# Shaping a minibinder for FliL

The target is the flagellar protein FliL from Planctomycetota, possibly just one domain of it: MIDPYKTCCTIVLLAVLALSGCGGEEQVQLDDYLEELELDAPKESVTEVEIGSYRFSCAARHQNSSGRETEPVWVQVRFRLYAGAAHDDESAILAACERHRGMLDDAIITVFRKASIDELSDNRWAALRSKVIDTIRPLLGENRVRQIFFDDFQWEPI

The starting design is a 65-residue minibinder: SLQYYLEQLKQALGMTRKSFRRKVREFLDYLREEIERLRDDPEGREEYLQYQNAYRRLKRRFFPD

A model of the two together, with the target as the first chain:
């Protein structure tokens, strides 16, 4: 007795394998990378509002596979931070930055003082960007900050 | 090398638009140099065509004039 669900899954699997065999593996890999780049590229519709420039030292750790942190490594971190926003929100964000200058800077630096080496070395800074946006939105406007960007991001052991 | 520039571009996705475009320009310059090197290399024909395609695609997308 032939199971129609097993037959259907087998046909789909064979079709997927046939498609994977088309074209050169290296060229397919580069084209896929370029497609991701085009989709994720910074958008012109987002205004980039400079929040500040930061340079500080902190004790960062690696995390092992069990989640336990290793001994700390002293590092220097530096970057420029931008808020991505609608054009009409730029003035309000800049005013909020001036109004909350010290508190804002302290909140941002605190995120990095808790960061692991793995978070600092992440290619897109996904965890740090998420934590920074969460900490600055209460000060700059919950609906004004759509995303954040880092420029000139560097970290190095001291 | 190609891998170095691909990693640079991946990181640039978290940067400002100006910095991202600068990194794309640097990669386009690398591709142009490799295309010229490979133009007369019969053993590099497949790589030559791949780099030409990548160059044209990225230039059209990010520097369209």
């Amino acid at each position: 007795m032939i199971d129609p669900y097993k037959t259907c899954c087998t046909i789909v699997l064979l079709a997927v394998l046939a498609l994977s065999g088309c074209g050169g593996e290296e060229q397919v890999q580069l084209d896929d990378y370029l497609e991701e780049l085009e989709l994720d590229a910074p958008k012109e519709s987002v205004t980039e509002v400079e929040i500040g420039s930061y340079r500080f030292s902190c004790a960062a750790r690696h995390q092992n596979s069990s989640g336990r942190e290793t001994e700390p490594v002293w590092v220097q971190v530096r970057f420029r931070l931008y808020a991505g926003a609608a054009h009409d929100d730029e003035s309000a964000i800049l005013a909020a930055c001036e109004r909350h200058r010290g508190m804002l800077d302290d909140a941002i630096i605190t995120v990095f003082r808790k960061a692991s080496i793995d978070e600092l070395s992440d290619n897109r800074w996904a965890a740090l960007r998420s934590k920074v946006i969460d900490t600055i939105r209460p000060l700059l406007g919950e609906n004004r900050v759509r995303q954040i960007f880092f420029d000139d991001f560097q970290w190095e052991p001291i | 090398s190609l891998q170095y520039y691909l990693e640079q571009l991946k990181q640039a996705l978290g940067m400002t638009r100006k910095s991202f475009r600068r990194k794309v320009r640097e990669f386009l310059d690398y591709l142009r140099e490799e295309i010229e090197r490979l133009r007369d290399d019969p053993e590099g024909r497949e790589e030559y065509l791949q780099y030409q395609n990548a160059y044209r695609r990225l230039k059209r997308r990010f520097f369209p004039d």

The target site is rich in acidic residues. A helical stretch presents Asp31, Glu38 and Asp40 alongside the nonpolar Leu30, Tyr33, Leu34 and Leu37. A loop runs on from Ala41 toward Glu48, and the site is completed by the loop from Asn123 to Trp125 and the strand carrying Phe150 and Asp151. The binder meets it with three helices and the loop joining the first two.

The structures and binding effects described here all come from computation, not experiment. Each mutant is built on the baseline, the best design so far, and compared with it.

## 1. What do K10R, R32E, R61E and F62Y do together?

They are predicted to destabilize the complex, so the starting design remains the baseline. The binder sits differently on the target. In helix 1, Arg10 forms a salt bridge with target Glu48, replacing Lys10's contacts with Tyr33 and Asn123. In helix 3, positions 61 and 62 lose their hold on target Glu38 and Ala41, while position 32 has no lasting contact either way. Glu61 may be repelled by Glu38, but four simultaneous mutations leave the cause open.

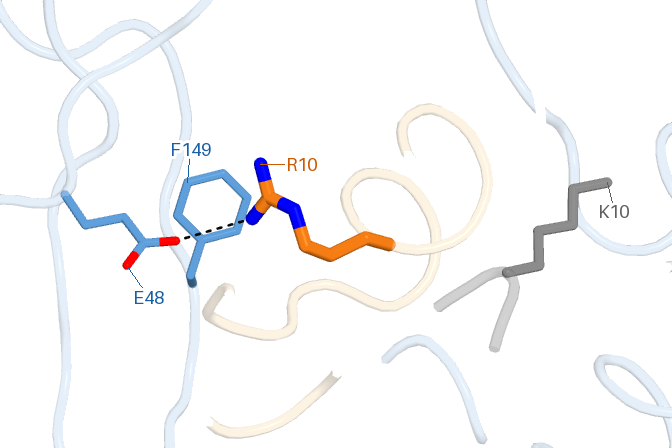
K10R near target Glu48 and Phe149, with the old binder overlaid on the new arrangement (old side chain gray, new orange, target residues blue). Each close-up shows one of several predicted models, with close polar atoms joined by dashes; a bond that most other predictions lack is treated as absent in the text.

## 2. How does the binder fare with L13F and F20R?

The calculation disfavors the pair. Phe13 keeps target Leu37 and reaches Ala41, but gives up Asp40 and Arg124. In helix 2, Phe20 covered target Leu37, Ala41 and Pro42, whereas Arg20 touches only Pro42, and the binder's nearby Arg17 loses part of its grip. A charged group probably suits this nonpolar patch less well than a ring.

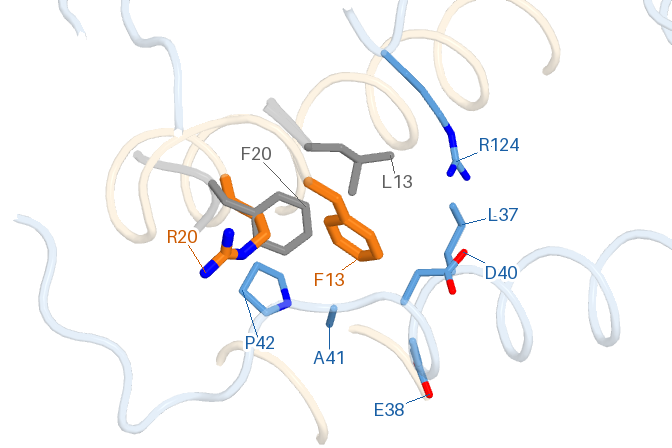
L13F and F20R beside target Leu37, Asp40, Ala41 and Pro42.

## 3. What follows from Q50I and R57N?

The predicted effect is negative. Both lie in helix 3, where Ile50 rests against target Gln27 as the glutamine did. Arg57 formed salt bridges with target Asp31 and Glu38 and lay against Leu34, but the short, neutral Asn57 keeps none of this. That loss is the likelier cause, even though the binder's Arg61 picks up a salt bridge with Glu38.

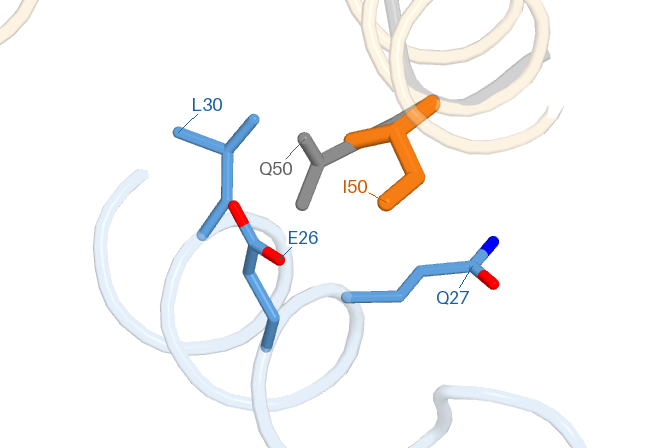
Q50I near target Glu26, Gln27 and Leu30.

## 4. What does F62D do on its own?

It is predicted to destabilize the complex severely. Phe62, at the end of helix 3, lay against target Glu38 and Ala41. With aspartate there, the binder cannot be placed reliably. Removing the ring and putting a negative charge beside Glu38 could both contribute.

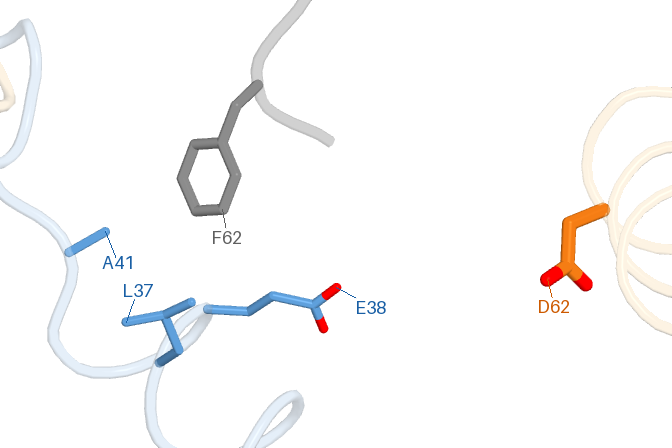
F62D overlaid on the baseline complex, near target Leu37, Glu38 and Ala41.

## 5. How do R17L, E46R, Q50R and L58R work out?

This mutant is strongly disfavored by the calculation, and no dependable binding arrangement emerges. In the baseline, Arg17 pairs with target Glu48 and hydrogen-bonds to the backbone of Lys43 and Val46, which a leucine side chain cannot do. The binder's Leu58 lay against target Leu34 and its Gln50 against Gln27, while Glu46 had no lasting contact. No single mutation can be blamed, but adding arginines elsewhere evidently does not compensate.

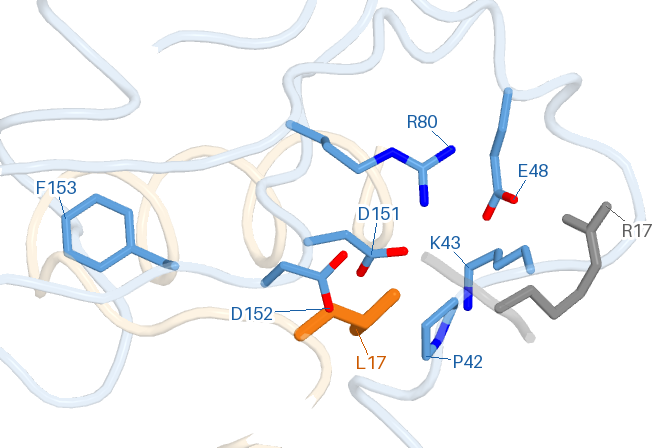
R17L overlaid on the baseline complex, near target Pro42, Lys43 and Glu48.

## 6. What happens with R57I alone?

Its predicted effect is negative. Ile57 only grazes target Leu34 and Glu38, and both of the arginine's salt bridges disappear. The binder's Arg61 and Phe62 also lose contacts with Glu38. Together with the asparagine mutant, this suggests that position 57 benefits from both reach and positive charge.

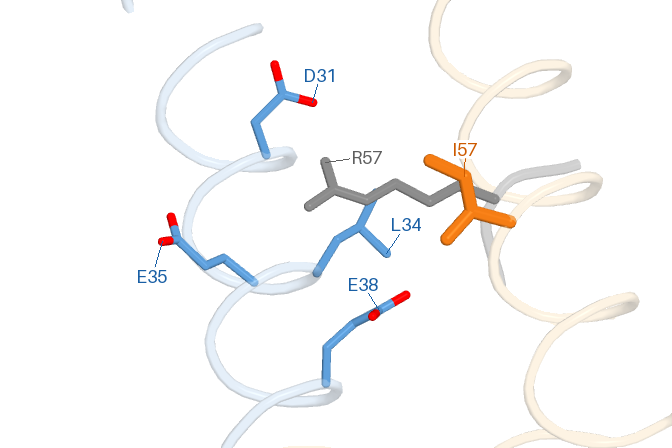
R57I among target Asp31, Leu34, Glu35 and Glu38.

## 7. What do Q50H and A54W bring to helix 3?

The pair is predicted to destabilize the complex. His50 adds a hydrogen bond to target Gln27. Where Ala54 hardly reached the target, Trp54 lies against Gln27, Leu30 and Leu34 and hydrogen-bonds to Asp31. The binder's Arg57 loses its salt bridge to Asp31, perhaps through crowding, but the contacts do not clearly explain the result.

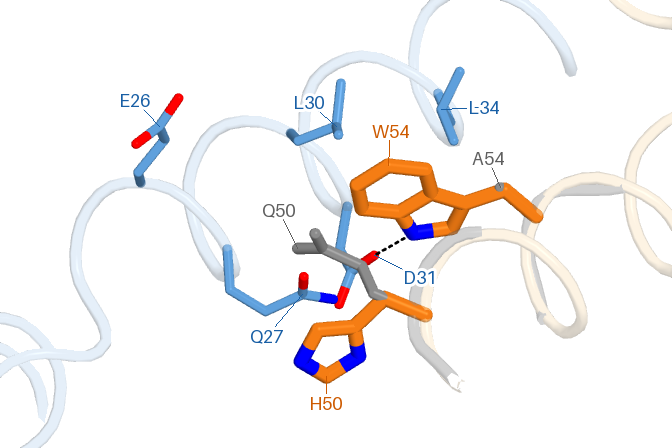
Q50H and A54W near target Gln27, Leu30, Asp31 and Leu34.

## 8. How does L13V combine with F20W?

The combination is disfavored by the calculation. The smaller Val13 lets go of target Leu37, while Trp20 keeps the phenylalanine's partners and adds Asp40. Other contacts shift, some gained and some lost: notably, the binder's Lys10 leaves target Asn123 and its Gln11 leaves Trp125. The larger ring may disturb how helix 1 sits.

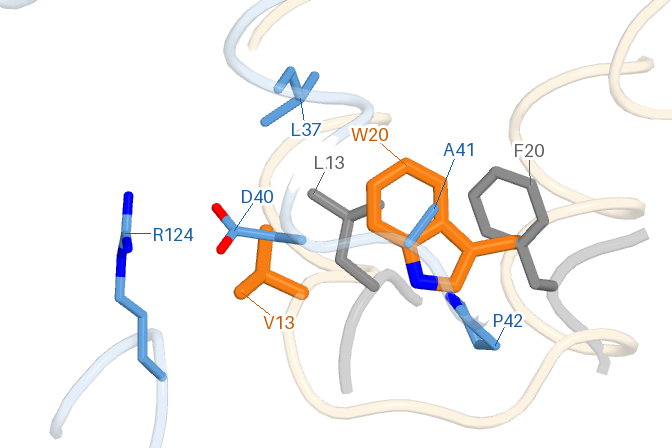
L13V and F20W beside target Leu37, Asp40, Pro42 and Arg124.

## 9. What is the effect of L6M?

It is predicted to stabilize the complex, and this mutant becomes the baseline. Met6, early in helix 1, keeps the leucine's packing and backbone hydrogen bond with target Tyr33 and also reaches Leu30. The longer, flexible side chain probably covers this nonpolar surface better. The gain comes even though the binder's Arg57 loses its salt bridge to target Asp31.

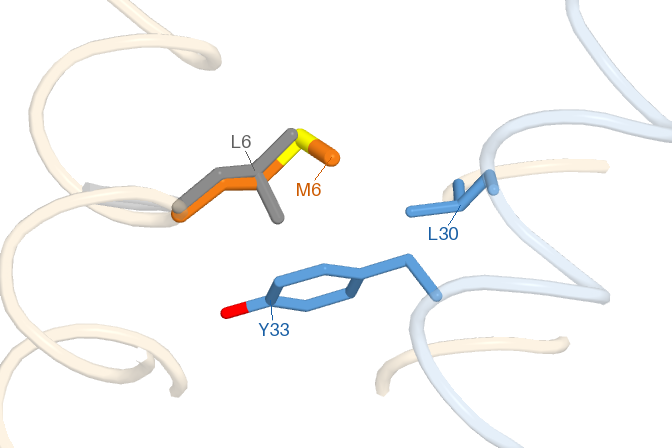
L6M beside target Leu30 and Tyr33.

## 10. What does M15W do in the first loop?

The calculation disfavors it. Met15 rests on target Trp125, and Trp15 keeps that contact while adding Phe150, so the contacts alone do not account for the loss. A rigid, bulky ring may fit poorly next to the binder's Gly14, whose backbone hydrogen-bonds to that of Phe150.

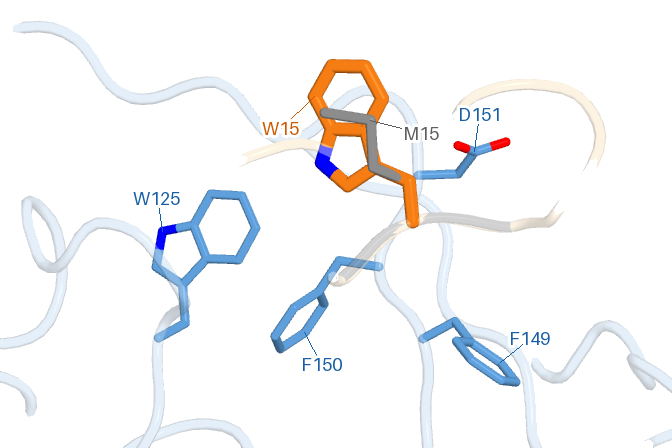
M15W near target Trp125, Phe149, Phe150 and Asp151.

## 11. What comes of M6L with R61I?

The predicted effect is strongly negative. Returning to Leu6 gives up target Leu30, which undoes the earlier gain. Ile61 still touches target Glu38, but it lacks the arginine's positive charge. Losing that attraction may deepen the fall, although the two mutations' shares are uncertain.

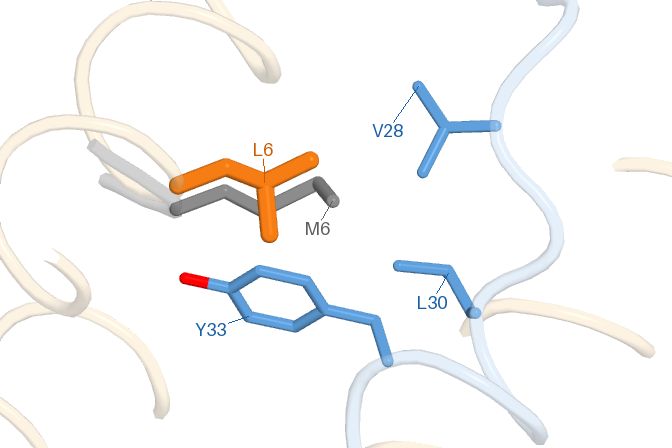
M6L near target Val28, Leu30 and Tyr33.

## 12. How do Y5F and L13T play out?

The calculation favors them, and both pass into the baseline. Position 5 only brushes target Tyr33, with or without its hydroxyl. Thr13 keeps target Asp40 but drops the leucine's packing against Leu37 and Arg124, and the binder's Gln11 gains a hydrogen bond to the backbone of Asn123. A small polar side chain may suit the charged surroundings of position 13, though neither mutation is tested alone.

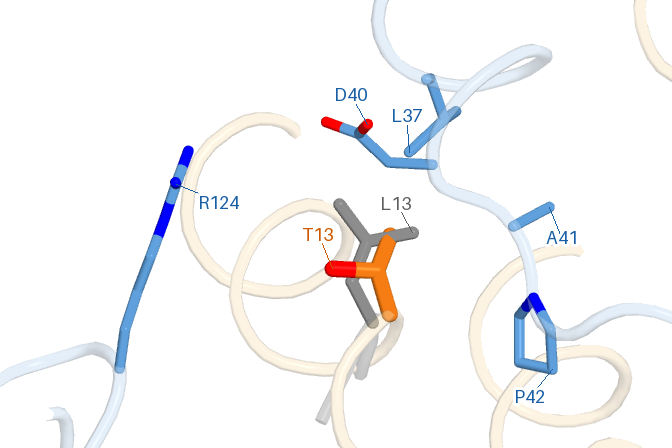
L13T among target Leu37, Asp40, Ala41 and Arg124.

## 13. What do Q11R, E46A, E47Q and F62Y do as a set?

Their predicted effect is positive, and all four are carried forward. Arg11 lies against target Asn123 and Trp125, without the glutamine's hydrogen bond. Tyr62 keeps target Ala41 but leaves Glu38, and the binder's Thr13 now touches Ala41 too. Positions 46 and 47 make no lasting contact before or after. The set removes two negative charges and adds a positive one, which plausibly suits the acidic site, but no one mutation can take the credit.

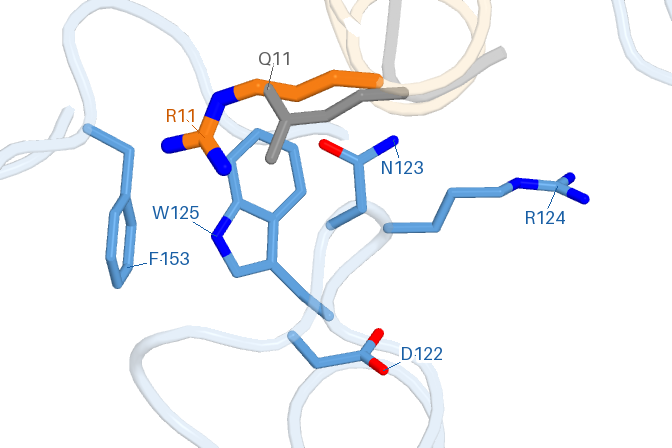
Q11R near target Asp122, Asn123, Arg124 and Trp125.

## 14. What results from K10I, R17A, Y51E and N53K?

They are predicted to destabilize the complex. Ala17 keeps a backbone hydrogen bond to target Glu48 and still touches Glu44, but loses the salt bridges to both and the hydrogen bonds to Lys43 and Val46. Glu51 scarcely reaches target Leu30, which Tyr51 covered. Ile10 adds a contact with target Tyr33 and Lys53 gains a salt bridge with Asp31, yet these do not make up the difference. Losing the Arg17 network is a likely contributor.

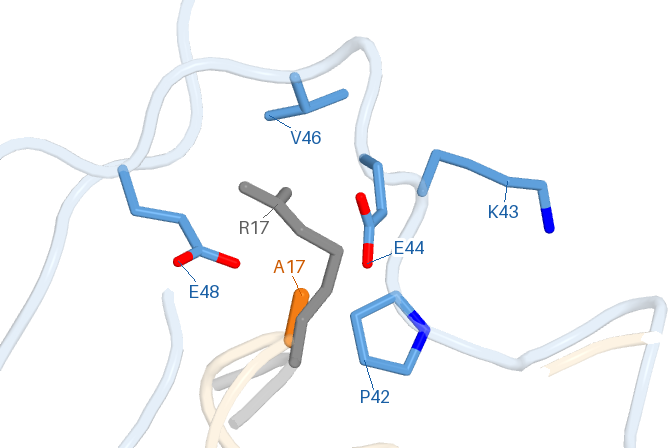
R17A beside target Pro42, Lys43, Glu44, Val46 and Glu48.

## 15. How does helix 1 respond to K10E and R11Y?

This pair is disfavored by the calculation. Position 10 moves from target Arg124 to Tyr33, while Tyr11 hydrogen-bonds to Asn123 but no longer touches Trp125. The binder's Glu7 also loses its backbone hydrogen bond to Asn123. Removing two positive charges and adding a negative one probably works against an acidic partner.

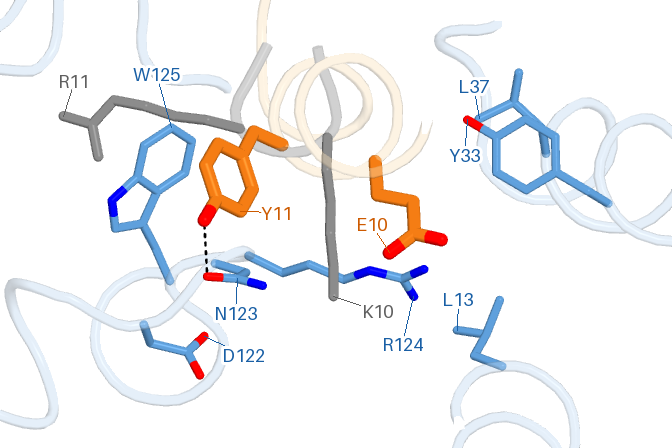
K10E and R11Y near target Tyr33, Asn123, Arg124 and Trp125.

## 16. What happens with L9E, R17K, R57K and L58I?

The predicted effect is negative and large, and the binder finds no convincing placement. Glu9 puts a charge where leucine met target Leu37, and Ile58 changes the shape facing Leu34. The lysines retain positive charge but cannot reproduce arginine's broad fan of hydrogen bonds. Any of these could matter, and this mutant does not separate them.

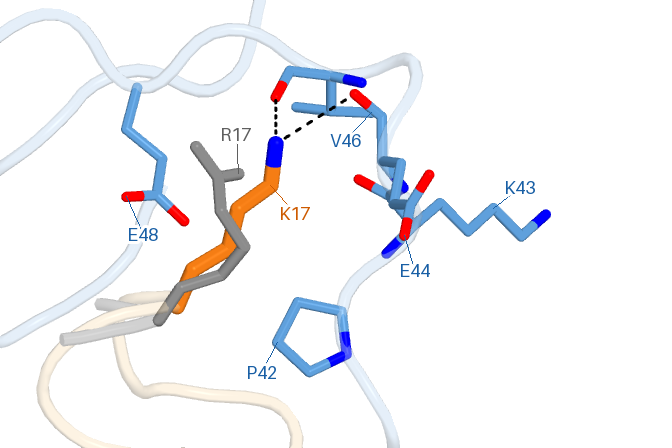
R17K overlaid on the baseline complex, near target Lys43, Glu44, Val46 and Glu48.

## 17. What does E7L do?

The calculation finds essentially no difference, so the baseline keeps Glu7. The backbone hydrogen bond from position 7 to target Asn123 gives way to a glancing contact, while the binder's Asn53 gains a hydrogen bond to Asp31. Position 7 appears to tolerate either side chain.

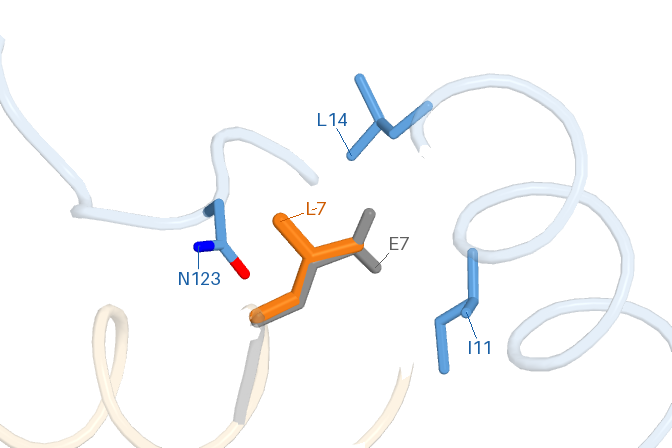
E7L near target Ile11, Leu14 and Asn123, with the old binder overlaid on the new arrangement.

## The resulting design

Mutant 13 is the best overall, carrying Y5F, L6M, Q11R, L13T, E46A, E47Q and F62Y. The calculation favors it far above the starting design and models its interface with confidence.

Its sequence is: SLQYFMEQLKRATGMTRKSFRRKVREFLDYLREEIERLRDDPEGRAQYLQYQNAYRRLKRRYFPD

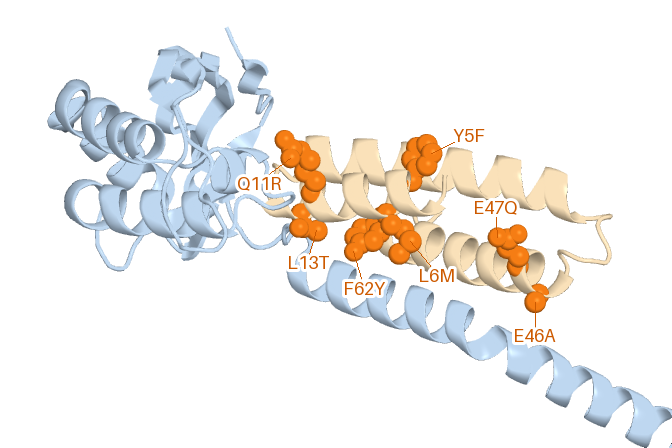
The whole final complex, with the target pale blue, the binder pale orange and side chains that differ from the start as orange spheres.

## What this target wants from a binder

The predictions favor long, positive side chains facing the target's acidic groups: binder Arg17 at Glu44 and Glu48, Arg57 at Asp31 and Glu38, and Arg61 beside Glu38. Only position 57 is tested alone, but every mutant replacing one of these arginines is disfavored.

They also favor well-fitted nonpolar contacts: binder Met6 on target Leu30 and Tyr33, Leu9 and Phe20 on Leu37, Met15 on Trp125, Leu58 on Leu34, and an aromatic ring at position 62 on Ala41. The best design has a small, polar Thr13 near target Asp40 and Arg124. Binder Gly14, Thr16 and Ser19 hydrogen-bond to target Phe150 and Asp151, though they are never varied.

The calculations argue against adding negative charge at the interface, especially near target Glu38, and against placing charged groups on the nonpolar patches. They also discourage bulk for its own sake: each mutant that introduces a tryptophan gains contacts, yet is predicted to bind less well.